# Nanobody contacts on a Curtobacterium mRNA interferase

A phenylalanine on a short strand, flanked by loops and helices, is the landmark of this site on the mRNA interferase from Curtobacterium sp. Leaf261. The binder is a nanobody (VHH), numbered sequentially along its chain and not by an antibody scheme.

Target sequence: MVIRRGDVHWARLTQTDGLVKRRPVLVVQADRFNRSRIGSVLVVPLTSNTAAGEYPGNVFVPSSVSGLARDSVVTTPEVRSLQRHEVDERIAELPLSLVRDVDRGLRLVLGL

Starting nanobody: QVQLVESGGGSVQAGGSLRLSCAASGYTDGIYIMAWFRQAPGKGDERVAVILTADGITNYADSVKGRFTISQDNAKNTVYLQMNSLKPEDTALYYCASYARDPFLRIRQNWGQGTQVTVSS

All structures and effects on binding here are computed, so they are plausible estimates and not measurements.

At the start, target Phe60 lies against binder Ile33, Tyr99 and Ile107, and its backbone hydrogen-bonds to binder Tyr32. CDR2 covers target Ser64, Val65, Pro95, Ser97 and Leu98, while CDR3 reaches from target Gly53 to the helix bearing Asp101, Arg104 and Leu108. Each variant is built on the best design so far, called the parent, and compared with it.

## The CDRs around target Phe60

Under D55V/R101Y, predicted affinity for the target goes down. In the parent, binder Asp55 hydrogen-bonds to target Ser97, and binder Arg101 forms a salt bridge with target Asp101. Valine cannot make those side-chain hydrogen bonds and tyrosine lacks the charge, so either could be responsible. The variant has no reliable pose to inspect.

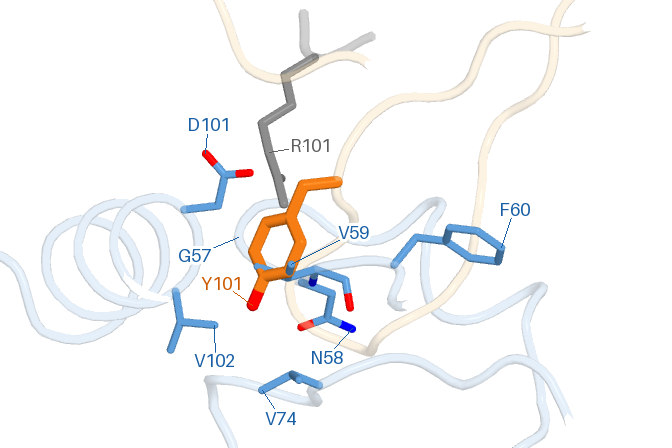
R101Y laid onto the parent's pose, with the old side chain gray, the new one orange and target residues, including Asn58, Phe60 and Asp101, blue. Throughout, dashed lines are the polar contacts of just the one model drawn; only those that persist from model to model count as bonds in the text.

Provided Y99F/R106K is present, the binder's hold is expected to loosen. Binder Tyr99 rests on target Phe60, and binder Arg106 lies along target Glu54 and Pro56. Both substitutions are conservative, keeping a ring and a positive charge, yet the complex cannot be modelled with confidence and the cause stays unclear.

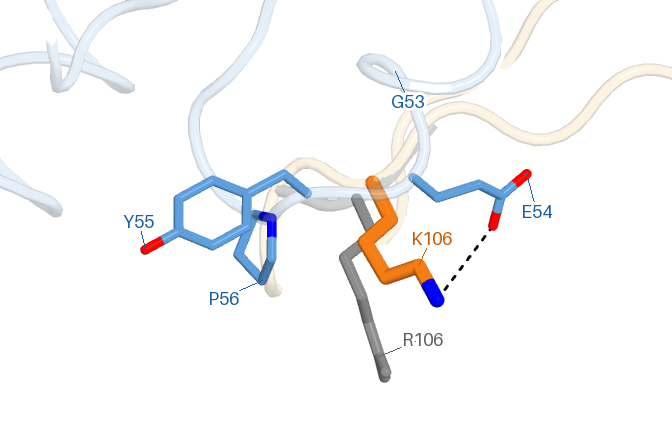
R106K beside target Gly53, Glu54, Tyr55 and Pro56.

Introduce R101W/R106Y and the result is a predicted decline in binding. Aromatic rings replace the binder arginines next to target Asp101 and Glu54. Losing positive charge beside these acids is a plausible cost, though the placement of the rings is uncertain.

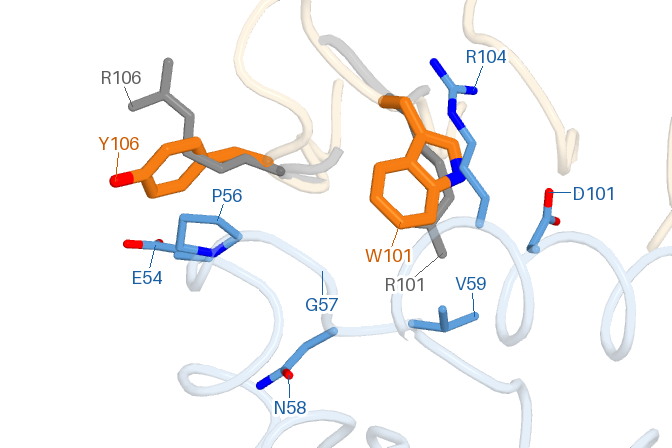
R101W/R106Y among target Glu54, Pro56, Asp101 and Arg104.

Y32M/L52N weakens predicted binding. Methionine lacks the hydroxyl that binder Tyr32 offers the target Phe60 backbone, and asparagine puts a polar amide where binder Leu52 meets the nonpolar target Val65, Pro95 and Leu98. No dependable structure emerges, and either loss could matter.

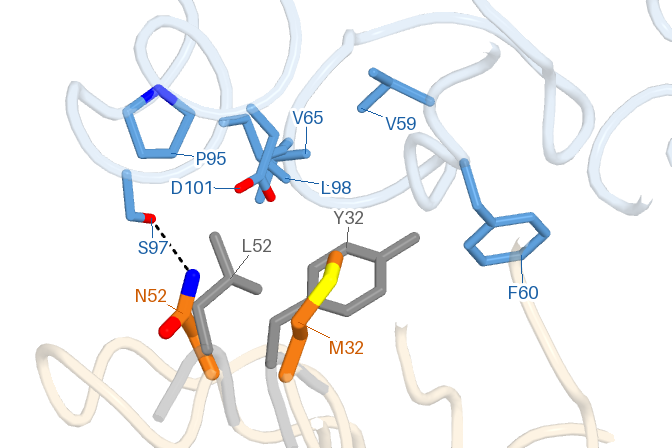
Y32M/L52N with target Phe60, Val65, Pro95 and Leu98.

The binder is modified through N59Q/R101Q, and its computed affinity falls. Glutamine lengthens the side chain touching target Ser64 and, at binder position 101, removes the charge that pairs with target Asp101. The new contacts cannot be assigned, and the starting design remains the parent.

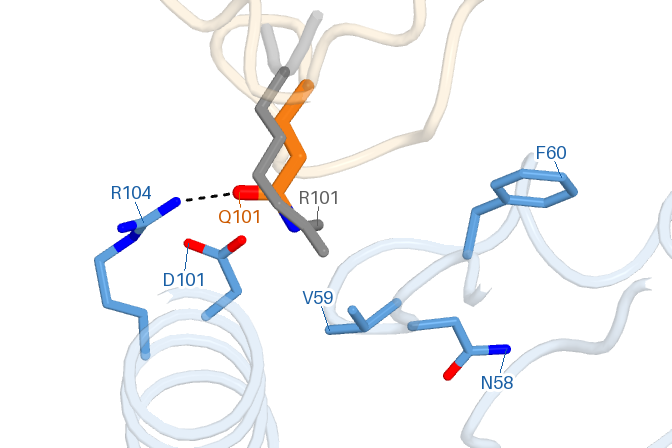
R101Q near target Asn58, Asp101 and Arg104.

## The target helices and the Gly53 edge

Under N59K/F104L, predicted affinity goes up sharply. Binder Asn59 touches only target Ser64, whereas the longer lysine also reaches Val65. Binder Phe104 merely grazes target Pro56, Gly57 and Leu108, while leucine settles against Leu108 and makes a main-chain hydrogen bond with Gly57. A closer fit at either place could explain the gain. Both substitutions are carried forward in the new parent.

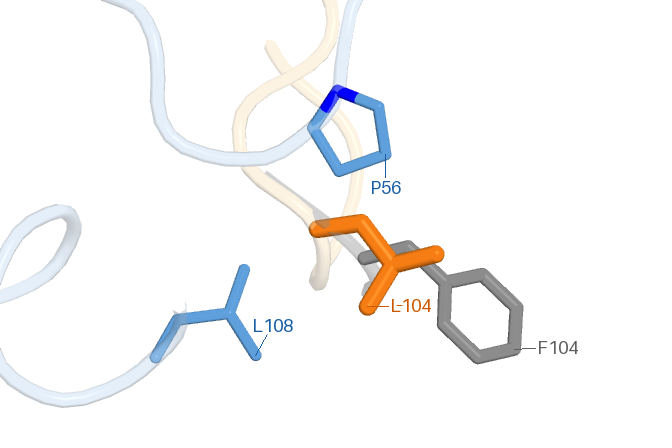
F104L with target Pro56 and Leu108.

With R101N present, the modelled hold loosens greatly. Binder Arg101 pairs with target Asp101, despite the like charge of target Arg104 nearby. Asparagine instead touches target Phe60 and hydrogen-bonds to its backbone. Other contacts shift too: binder Pro103 gains target Gly57 and Arg104, binder Tyr32 trades target Leu98 for Asp101, and binder Lys59 loses target Val65. The new contacts apparently cannot replace the salt bridge and the arrangement it supports.

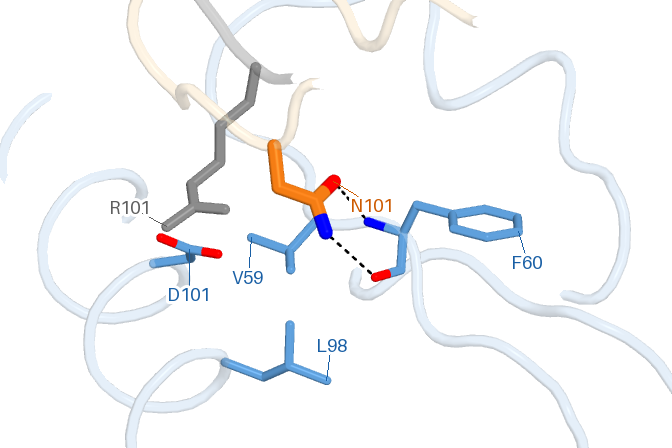
R101N, with the parent laid onto the new pose, near target Phe60, Leu98 and Asp101.

Introduce I33Y/R101H and predicted binding declines steeply, leaving no trustworthy pose. Tyrosine may crowd the space that binder Ile33 fills against target Phe60 and Pro62. Histidine, shorter than arginine and mostly neutral, is probably a poor partner for target Asp101.

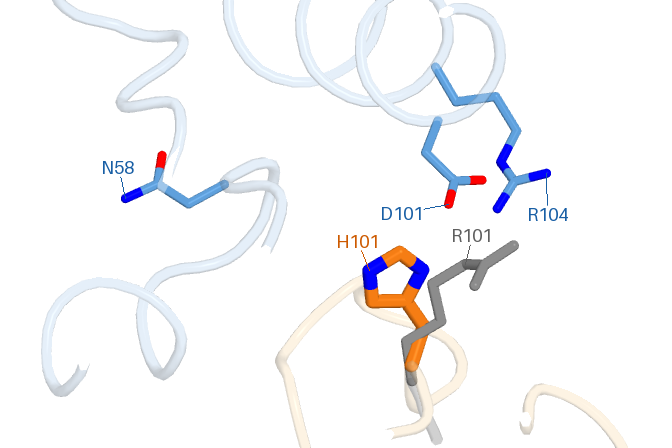
R101H beside target Asn58, Asp101 and Arg104.

I107T improves predicted binding. Threonine keeps isoleucine's contact and main-chain hydrogen bond with target Gly53 but gives up target Phe60. Elsewhere, binder Arg108 gains a salt bridge with target Glu54 and framework Arg47 meets target Pro62. The smaller, more polar side chain may let the loop settle more favorably. This variant becomes the parent.

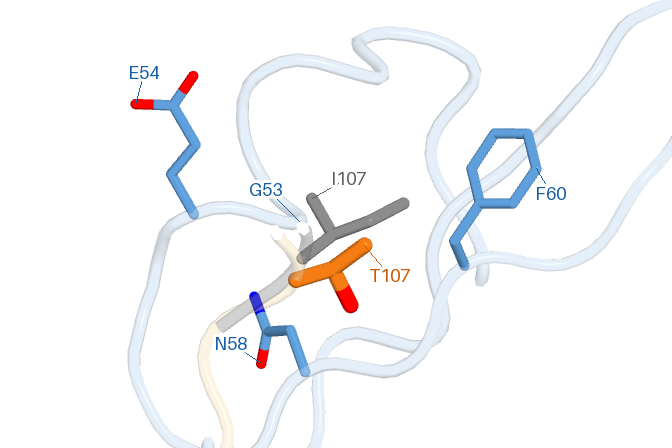
I107T with target Gly53, Glu54, Asn58 and Phe60.

## CDR2 against target Ser64 and Ser97

When the binder is modified through K59N, its computed affinity falls a long way. Restoring asparagine keeps the contact with target Ser64 but loses Val65, and binder Arg47 leaves target Pro62. Binder Leu52 picks up that valine without making up the loss. This single substitution shows that Lys59 matters in its own right, probably through its reach, since it forms no salt bridge with the target.

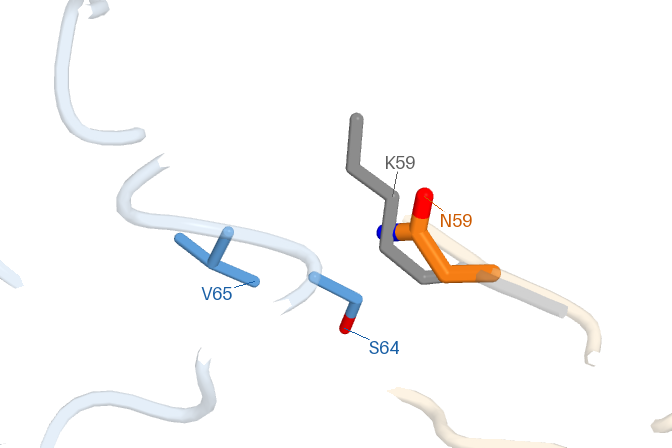
K59N beside target Ser64 and Val65.

Under D55Q, predicted affinity goes down. Like aspartate, glutamine hydrogen-bonds to the side chain and backbone of target Ser97, and it adds contacts with target Pro95 and Leu96, so the contacts do not explain the decline. One possibility is that a short, negative side chain better suits the start of a helix, where backbone NH groups are exposed.

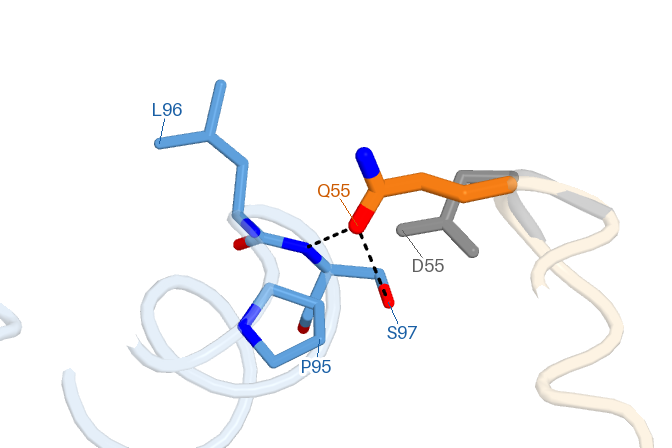
D55Q with target Pro95, Leu96 and Ser97.

Provided A54S/K59N is present, the hold is expected to loosen markedly. Binder position 54 only brushes target Ser97 as either alanine or serine, while binder Asn59 again falls short of target Val65. Binder Asp55 also loses its bond to the target Ser97 backbone, and binder Arg108 its salt bridge. K59N alone causes a large drop, so little can be concluded about the serine.

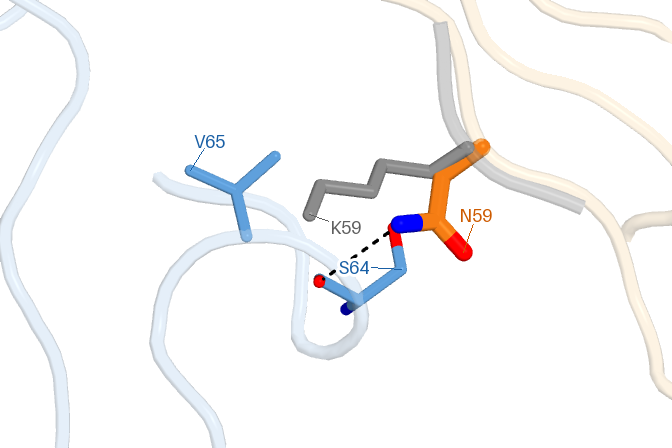
K59N next to target Ser64 and Val65.

## CDR3 from target Glu54 to Leu108

Introduce R106A and what follows is a decline in modelled binding. Alanine still touches target Glu54 but cannot reach Pro56 as arginine does, and the bridge from binder Arg108 to target Glu54 disappears. The long side chain may help hold this stretch of CDR3 in place.

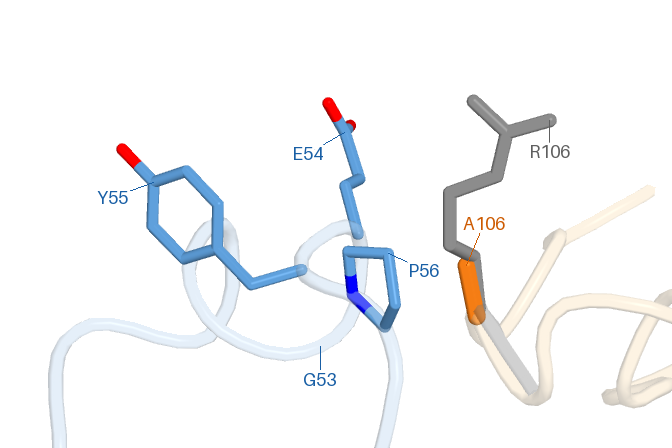
R106A with target Gly53, Glu54, Tyr55 and Pro56.

K59N/L105N greatly weakens predicted binding. In this parent, binder Leu105 makes the main-chain bond to target Gly57 and lies against target Arg104 and Leu108. Asparagine bonds instead to the target Asp101 backbone, and binder Leu104 takes over the Gly57 bond and Leu108 contact. Binder Tyr32 loses its hydrogen bond and binder Arg108 its salt bridge. A polar residue may suit this helix face poorly, but K59N could account for the drop by itself.

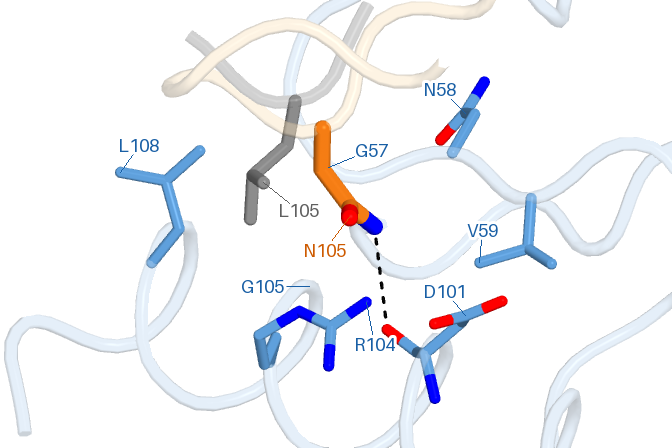
L105N among target Gly57, Asp101, Arg104 and Leu108.

## The nonpolar surface at target Phe60 and Leu98

The binder is altered through Y99S, and its predicted affinity falls sharply. The tyrosine ring lies against target Phe60, which serine scarcely reaches, and binder Arg108 again parts from target Glu54. With no other substitution present, the lost aromatic packing is the likeliest cause.

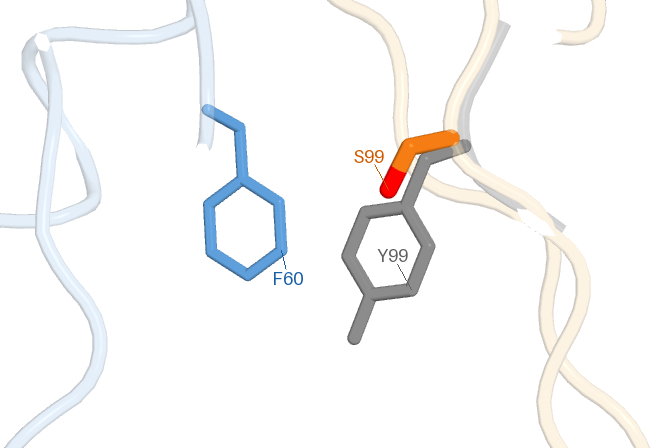
Y99S beside target Phe60.

Under L52T/K59R, computed affinity goes down. Threonine keeps leucine's contacts with target Pro95 and Leu98. Arginine hydrogen-bonds to the target Ser64 backbone but lacks lysine's contact with Val65. Target Phe60 meanwhile loses binder Ile33 and gains binder Thr107. Positive charge alone may not be enough at binder position 59, though the two substitutions cannot be separated.

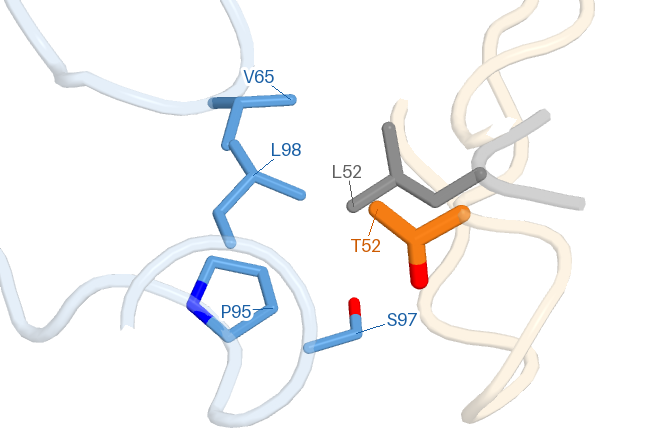
L52T with target Val65, Pro95, Ser97 and Leu98.

With I33M/T107Q present, the hold is predicted to loosen greatly. In the parent, binder Ile33 fits against target Phe60 and Pro62, and binder Thr107 against target Gly53. Both β-branched residues give way to longer, more flexible ones that may fit poorly, but the pose is too uncertain to confirm this.

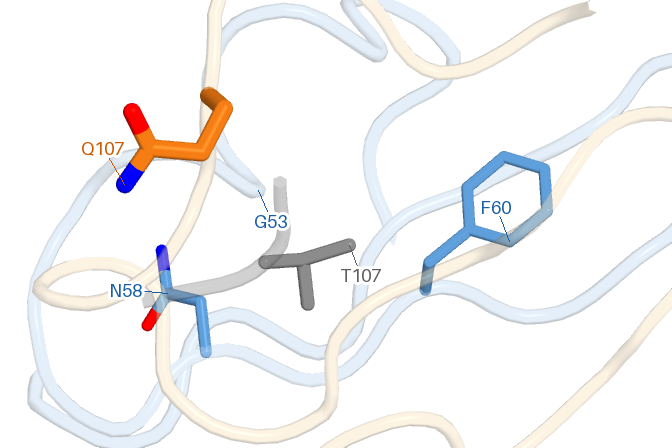
T107Q laid onto the parent's pose, near target Gly53, Asn58 and Phe60.

## The whole interface

The best design is N59K/F104L/I107T. Its interface is modelled with confidence, and it is predicted to bind far better than the starting nanobody.

Final sequence: QVQLVESGGGSVQAGGSLRLSCAASGYTDGIYIMAWFRQAPGKGDERVAVILTADGITKYADSVKGRFTISQDNAKNTVYLQMNSLKPEDTALYYCASYARDPLLRTRQNWGQGTQVTVSS

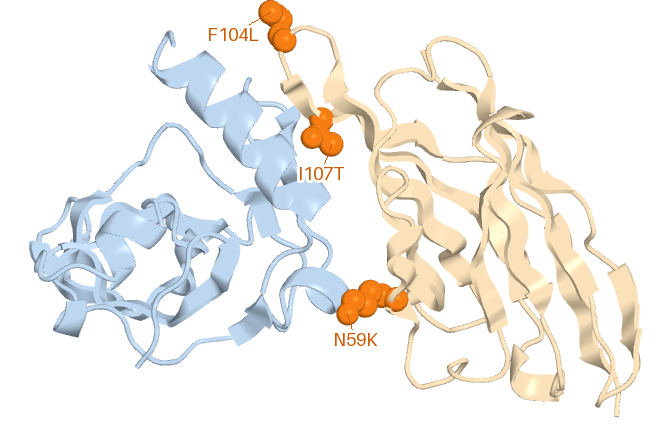
The final complex, with the target pale blue, the binder pale orange and the side chains changed by N59K/F104L/I107T as orange spheres.

The predictions most clearly favor three binder residues: Lys59 reaching across target Ser64 and Val65, Tyr99 against target Phe60, and Arg101 paired with target Asp101. A shorter side chain at any one of them carries a large predicted cost. They also favor binder Asp55 at target Ser97, Arg106 along target Glu54 and Pro56, and a compact threonine at binder position 107 beside target Gly53.

Support for binder Tyr32, Ile33 and the leucines at 52, 104 and 105 comes only from paired substitutions, so these largely nonpolar side chains are sensible defaults with less evidence behind them. The predictions argue against removing the charge at binder position 101, trimming positions 59, 99 or 106, and assuming that a conservative swap is safe or that an added contact is a gain.